Designing a nanobody against a cadherin domain of human Protocadherin Fat 4

A tyrosine stands out on the strands that form this site on Protocadherin Fat 4, offering a binder both a ring to lie against and a hydroxyl for hydrogen bonds. The binder here is a 124-residue nanobody. Plausible as they may look, all the structures and binding effects below are computed, not measured.

Target sequence: TQPKYITILKEGEPIGTNVISIEAASPRGSEAPVEYYIVSVRCEEKTVGRLFTIGRHTGIIQTAAILDREQGACLYLVDVYAIEKSTAFPRTQRAEVEITLQDINDNPPVF

Starting nanobody: DVQLVESGGGLVQPGGSLRLSCAASGFTDDIALMSWFRQAPGKEREFIGAIIILNDVPYYAVSEKGRFTISRDNSKNTLYLQMNSLRPEDTAVYYCAARDRRTLRRDFDDYAYWGQGTLVTVSS

Backbone model:
Amino acid sequence: TQPKYITILKEGEPIGTNVISIEAASPRGSEAPVEYYIVSVRCEEKTVGRLFTIGRHTGIIQTAAILDREQGACLYLVDVYAIEKSTAFPRTQRAEVEITLQDINDNPPVF
Amino acid sequence: DVQLVESGGGLVQPGGSLRLSCAASGFTDDIALMSWFRQAPGKEREFIGAIIILNDVPYYAVSEKGRFTISRDNSKNTLYLQMNSLRPEDTAVYYCAARDRRTLRRDFDDYAYWGQGTLVTVSS
Repeated sequence: TQPKYITILKEGEPIGTNVISIEAASPRGSEAPVEYYIVSVRCEEKTVGRLFTIGRHTGIIQTAAILDREQGACLYLVDVYAIEKSTAFPRTQRAEVEITLQDINDNPPVF
Repeated sequence: DVQLVESGGGLVQPGGSLRLSCAASGFTDDIALMSWFRQAPGKEREFIGAIIILNDVPYYAVSEKGRFTISRDNSKNTLYLQMNSLRPEDTAVYYCAARDRRTLRRDFDDYAYWGQGTLVTVSS
């Protein structure tokens, strides 16, 4: 099965907020660095824009926009390719990242 | 149904330049990237590079030394390969391919869609 990452992100975080780290092992070991690319970001089957970035060599996913739940409870599905570029045909691993926006719930206590 | 049609191949002299095009039709939101490959006679198919459809970020085979540039026209779903400083060793059939985002395989068999190829011949 493919690796699956699940995390929660508070809505309204600044651009550049760390979300989660992806790590892929190279099947060929040390011969080529693994590079990470986001290839799809979807909300409820709808492709959405560049809401996240990933460090090419680090696998760290960060926000690229301020995310808002006004469109309802959205489960973001982010597909990441980890690419080993040492061969004549690069080997690609896929990871799926589920990101749930957490509502900023600051209802005051009722006494 | 996705269809890919390459064009722009032909005879060019060493040191010359050529731009290949790949016209795509029938694209869906499931297509993650488009790629260029080539195959010289008697050799295995070789990856040249790809472009990520989501953000138009290209990446290239490790062996690529900067002579080739991949770009895309978003409005027309057309992929380009700009080839400069061509050498006789670049003689090959050049293929355009597209990869579905849901593919779990780790080799070129994961490309669901392929063009028929365009021949590039580099000779004096």

Numbering runs sequentially along each chain, with no antibody scheme, which makes that tyrosine target Y81. Substitutions are always in the binder, and each trial builds on the running best, initially the starting nanobody.

1. L104Y replaces a CDR3 leucine that only grazes target Q2 and R94. What happens to predicted binding is that it stays put. The tyrosine rests against target R94, apparently without adding much, so leucine stays.

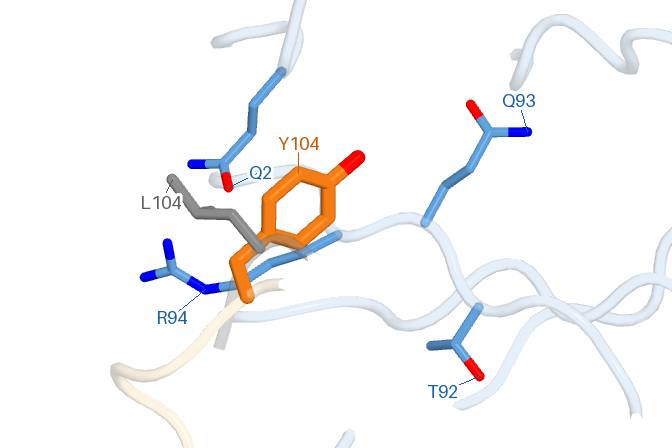
L104Y near target Q2, T92, Q93 and R94, with the old side chain gray, the new one orange and target residues blue. The close-ups each come from a single predicted structure, whose polar contacts are dashed; some don't hold up in repeat predictions, and the text doesn't count them.

2. R99S shortens a CDR3 arginine that hydrogen-bonds to target Y81 and lies against both it and target T92. In silico, affinity falls far below that of the running best. No reliable bound arrangement emerges, but serine is probably too short to replace those contacts.

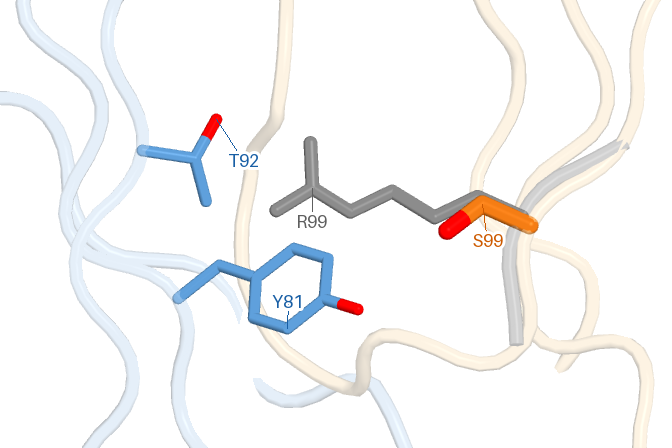
R99S laid onto the earlier design's pose, with target Y81 and T92.

3. D29S changes a CDR1 aspartate that brushes target T47, while R99D reverses the charge on the arginine beside target Y81 and T92. Swap in both and the nanobody ends up a much weaker predicted binder. The model cannot place it with confidence. The previous trial makes losing R99 the likelier cause, though neither substitution is isolated here.

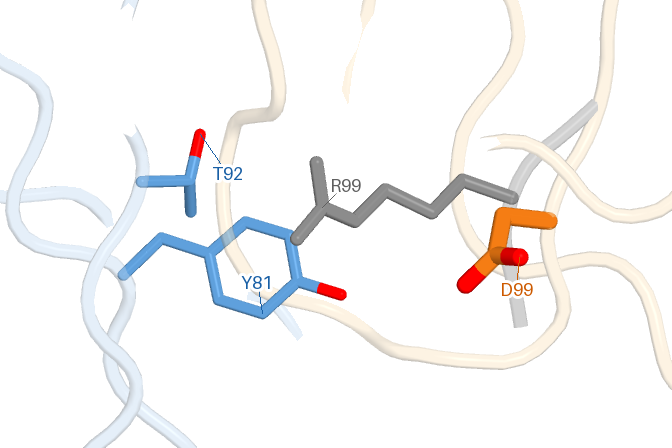
R99D laid onto the earlier design's pose, with target Y81 and T92.

4. R99F puts an aromatic ring in place of the same arginine and its hydrogen bond to target Y81. The computed verdict is a binder likely looser than the running best, again with an uncertain pose. The loss is smaller than with serine, which suggests that bulk recovers some packing while leaving the polar interaction unmet.

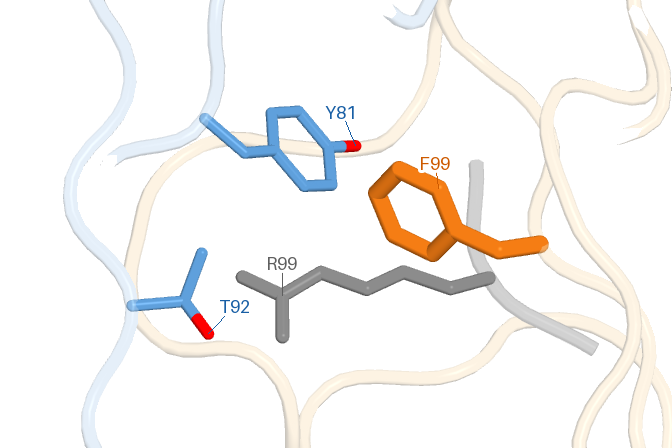
R99F beside target Y81 and T92.

5. A32W enlarges a CDR1 alanine that sits against target V39. In the model, this variant looks like a far worse binder than the running best. There is no dependable pose to inspect, but tryptophan may simply not fit where a methyl group did. The starting nanobody remains the running best.

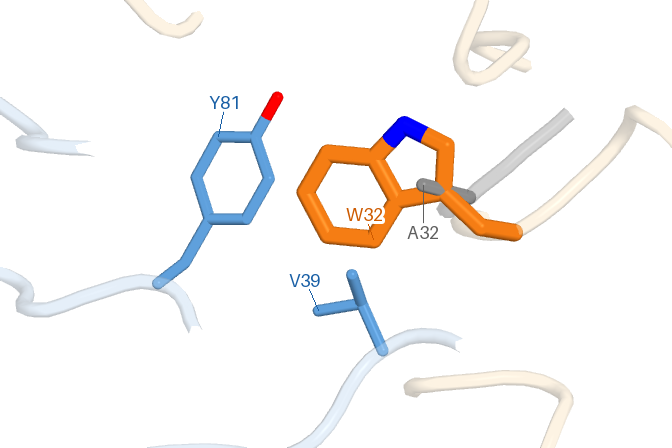
A32W beside target V39 and Y81.

6. R101H replaces a CDR3 arginine that forms a salt bridge with target D79 and a backbone hydrogen bond to target R94. That arginine also leans on target R42, with its charge close to both target arginines. Predicted binding goes up, and R101H is carried forward. Histidine keeps the contact with target R42 as the nanobody shifts: binder A61 meets target P90 and binder L104 meets target V39, while binder A32, L33 and F37 leave target V39, Y81 and F89, respectively. Relief of charge repulsion plausibly outweighs the lost salt bridge.

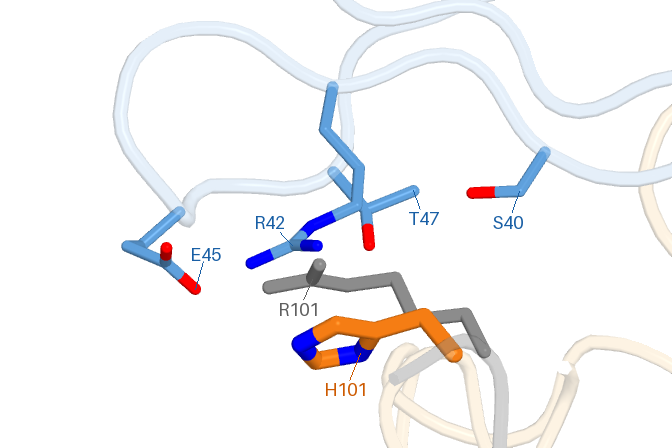
R101H near target S40, R42, E45 and T47, with the old binder laid onto the new pose.

7. H101Y changes the histidine against target R42, and D109F replaces a CDR3 aspartate with no lasting target contact. Computed affinity improves over the running best, and both are kept. The tyrosine lies against target R42 and hydrogen-bonds to it, and the phenylalanine meets target F89, although binder R105 loses a salt bridge to target E96. Either new ring, or both, could account for the gain.

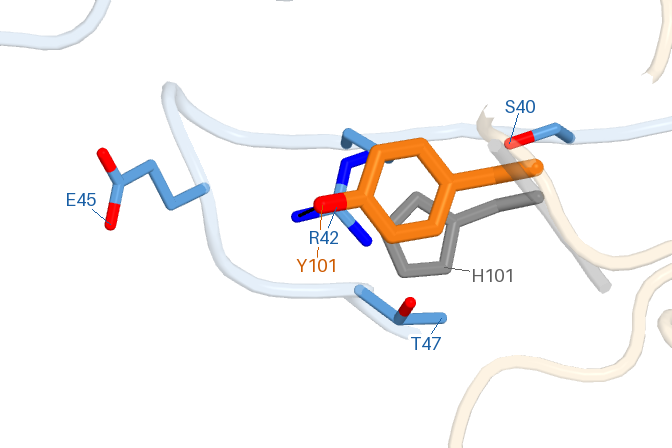
H101Y near target S40, R42, E45 and T47.

8. R99L removes the arginine bonded to target Y81, and Y101E replaces the tyrosine engaging target R42. With these swapped in, the nanobody is expected to bind far more weakly. Leucine finds no steady partner, and glutamate hydrogen-bonds to target T47 instead of pairing with the arginine. Binder I52 and L104 lose target V39, and the CDR3 backbone rearranges its bonds to target Y81 and R94. Losing R99 is again a reasonable suspect, but the glutamate may contribute.

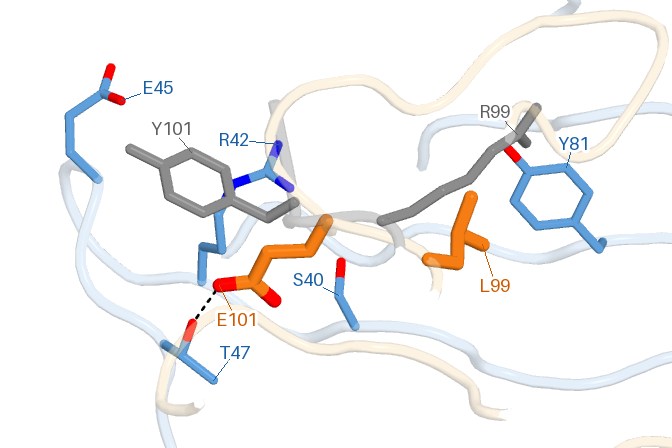
Y101E and R99L with target S40, R42, E45, T47 and Y81.

9. L104D puts a charge where leucine now touches target V39, D79 and Y81, with a backbone hydrogen bond to that tyrosine. The prediction is a much looser binder than the running best. Aspartate only skims target Q2 and R94, and the pose shifts, restoring the starting contacts of binder A32 and L33. A carboxylate probably suits neither the nonpolar surface nor the acidic target D79. Notice how much more this leucine touches than in trial 1: a position's role can change with the pose.

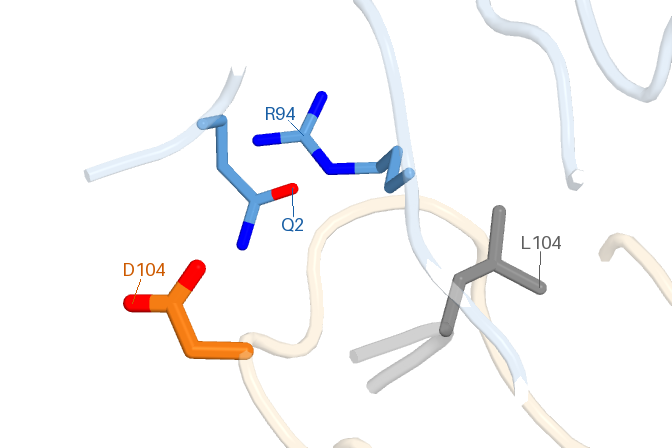
L104D near target Q2 and R94, with the old binder laid onto the new pose.

10. N55Y replaces a CDR2 asparagine that rests on target R50. The modelled variant looks like a better binder and becomes the running best. Tyrosine contacts target I38 as well as R50 and hydrogen-bonds to the backbone of target F52. Binder L54 gains contact with target V41 and a backbone bond to target R50, and binder F108 reaches target Y81, while binder F109 leaves target F89. The likely advantage is a longer side chain that combines broad packing with a polar tip.

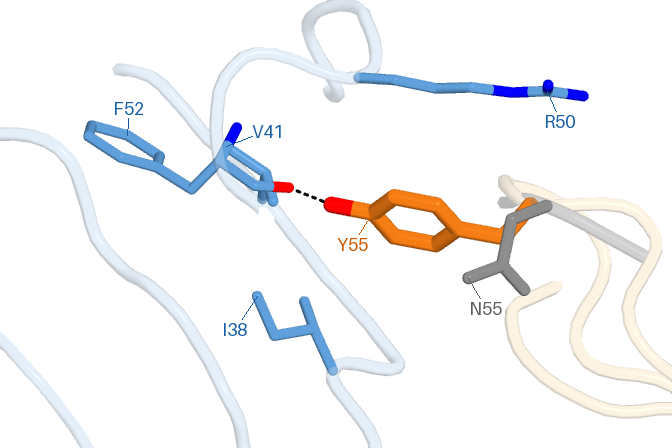
N55Y among target I38, V41, R50 and F52.

11. D107T changes a CDR3 aspartate that hydrogen-bonds to target T92. What happens to modelled binding is that it goes down. Threonine makes no stable target contact, perhaps because it lacks the carboxylate's reach and strength as an acceptor. A new contact between binder V62 and target S86 evidently does not compensate.

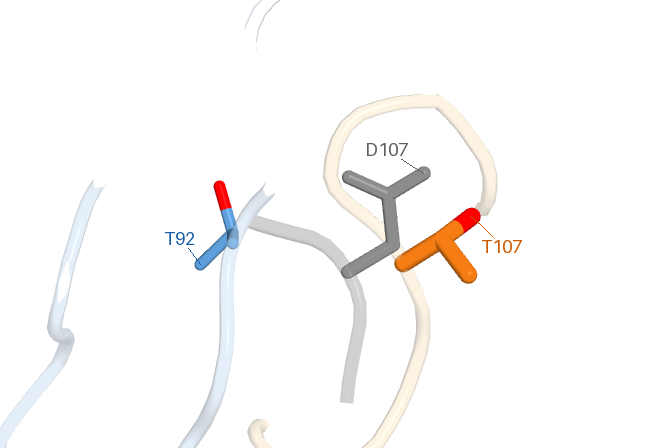
D107T beside target T92.

12. D30T makes the same exchange in CDR1, where the aspartate touches and hydrogen-bonds to target T47. In silico, affinity is on par with the running best, which stays unchanged. Threonine loses the contact, so this bond appears dispensable, possibly because water readily replaces it on a target loop.

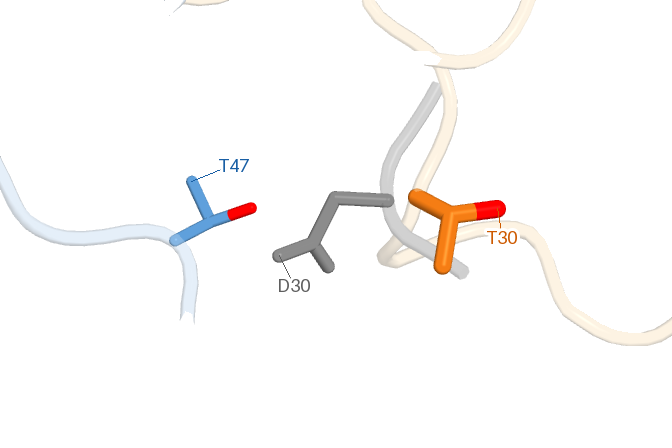
D30T beside target T47.

13. I52L alters a CDR2 residue lying on target Y37 and V39, and Y55I replaces the tyrosine that engages target I38, R50 and F52. Swap in the pair and the nanobody ends up weaker in the prediction. Leucine keeps both contacts, whereas isoleucine retains only target R50. That points toward the missing tyrosine, although the paired change cannot prove it.

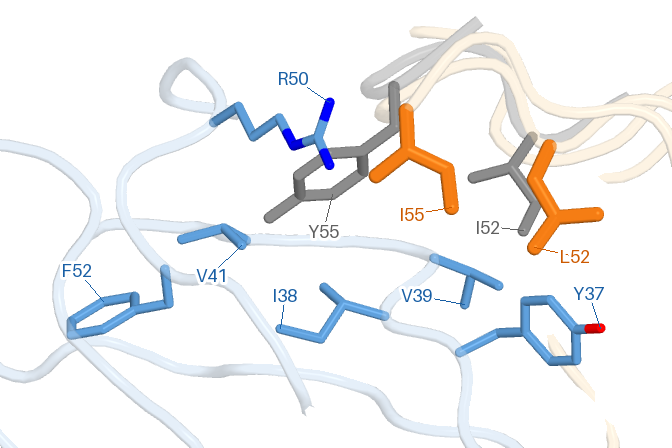
Y55I and I52L with target Y37, I38, V39, V41, R50 and F52.

14. L33I reshapes a CDR1 leucine on target V39, and V57P replaces a CDR2 valine in glancing contact with target R56. The computed outcome is a binder likely far looser than the running best. No trustworthy pose results, so contacts cannot explain the loss. Proline might distort the CDR2 backbone, or isoleucine's branching might fit poorly.

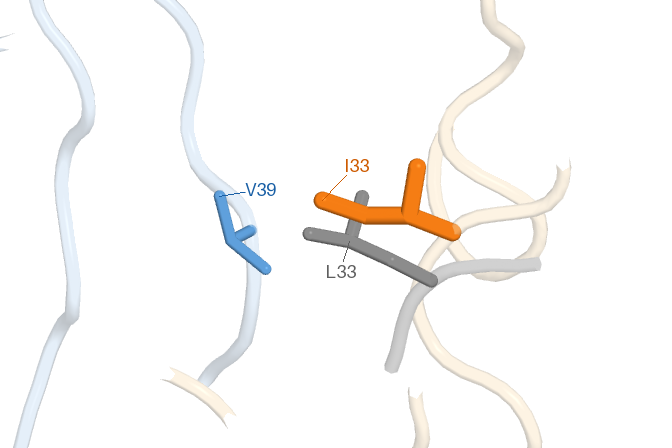
L33I beside target V39.

15. R106Y replaces a CDR3 arginine that hydrogen-bonds to target T92 through its backbone. In the model, the variant looks neither better nor worse than the running best and is not kept. The bond survives, as one might expect of a main-chain interaction, and added contact with target Q2 brings no evident benefit.

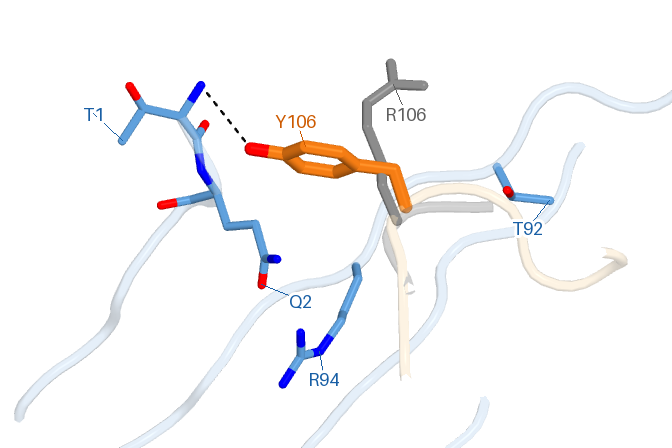
R106Y near target T1, Q2, T92 and R94.

16. D30N neutralizes the aspartate bonded to target T47, and Y59N removes a CDR2 ring lying against target Y37 and I83. Predicted binding drops sharply, and the nanobody has no convincing placement. Since position 30 tolerated threonine, the lost aromatic packing at 59 is the more probable cause.

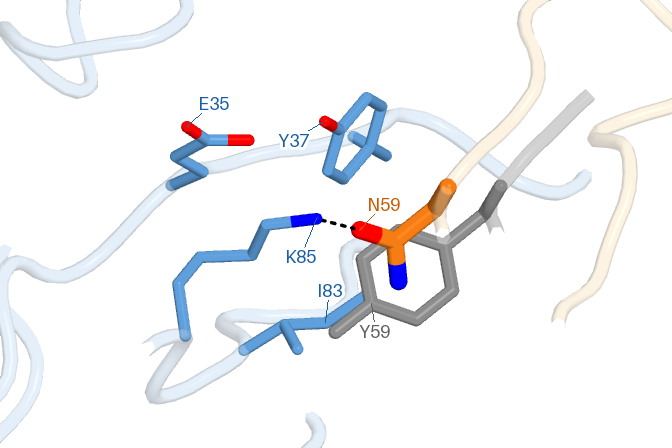
Y59N near target E35, Y37, I83 and K85.

17. R106W puts a larger ring at the position whose backbone bonds to target T92. Computed affinity is level with the running best, so arginine stays. Tryptophan spreads over target Q2, P3 and R94, but the backbone bond is no longer seen. The gain and loss may cancel, or both may matter little.

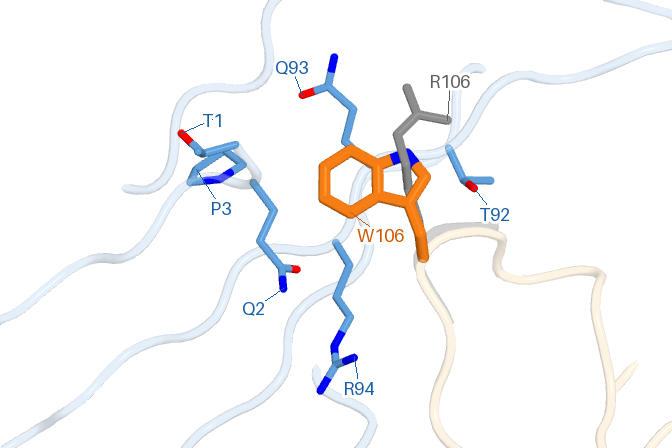
R106W near target T1, Q2, P3, T92, Q93 and R94.

18. Y59D changes only the tyrosine on target Y37 and I83. Swap it in and the expected result is a far weaker binder. Aspartate scarcely reaches target I83 and loses target Y37, and binder F109 comes away from target P90. Together with trial 16, this suggests that a short polar side chain cannot cover this largely nonpolar patch.

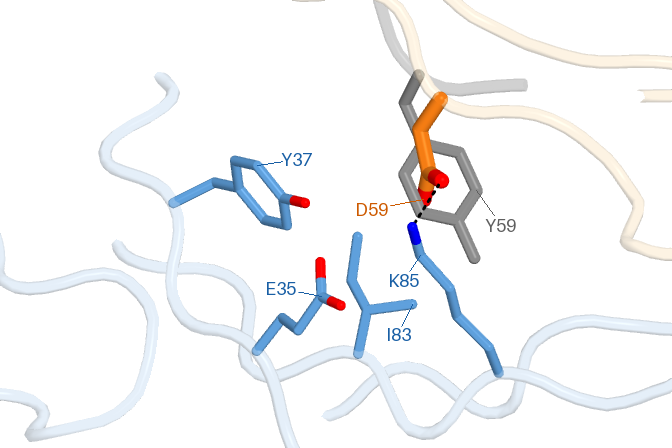
Y59D near target E35, Y37, I83 and K85.

19. Y101S shrinks the tyrosine that now rests on target R42 and hydrogen-bonds to the backbone of target E45. The prediction is a binder likely on par with the running best, and tyrosine is retained. Serine bonds to target T47, while binder F108 gains target V39 and binder L104 loses target V39 and D79. The ring therefore seems optional, which fits the idea that the original arginine's charge was the problem.

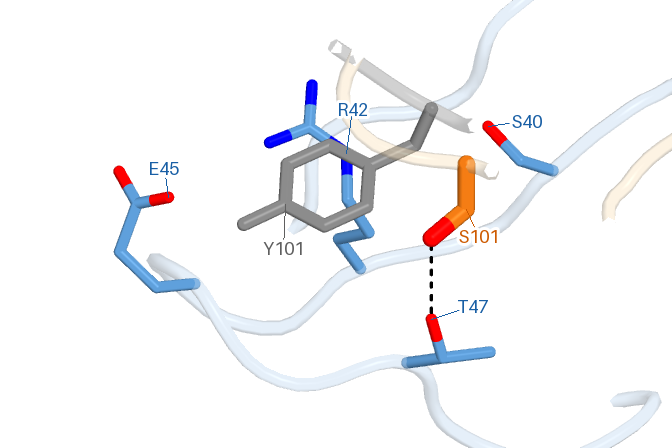
Y101S near target S40, R42, E45 and T47.

The overall best is the design from trial 10, carrying N55Y, R101Y and D109F relative to the start. It is predicted to bind far better than the starting nanobody, and its interface is modelled with confidence.

Final nanobody: DVQLVESGGGLVQPGGSLRLSCAASGFTDDIALMSWFRQAPGKEREFIGAIIILYDVPYYAVSEKGRFTISRDNSKNTLYLQMNSLRPEDTAVYYCAARDYRTLRRDFFDYAYWGQGTLVTVSS

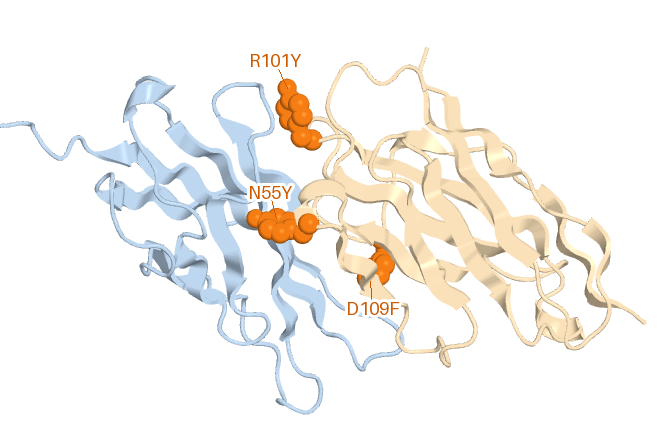
The whole final complex, with the target pale blue, the binder pale orange and side chains that differ from the start as orange spheres.

So what does this target want? In CDR2, the predictions favor tyrosine at 59 over target Y37 and I83, and tyrosine at 55 reaching target I38, R50 and the F52 backbone, with an aliphatic residue at 52 covering target Y37 and V39. In CDR3, they favor arginine at 99 bonded to target Y81, a hydrophobic residue such as leucine at 104, and aspartate at 107 bonded to target T92. An uncharged residue suits position 101 beside target R42, where tyrosine and serine do about equally well. Binder F108 and F109 add packing around target Y81, I83, P90 and T92, though the separate value of each is untested.

The predictions argue against replacing binder R99, putting arginine at 101, crowding position 32 with tryptophan, or placing aspartate at 59 or 104. The pairing of L33I with V57P is also disfavored. Positions 30 and 106 look more forgiving, but extra aromatic contact at 106 buys no predicted affinity.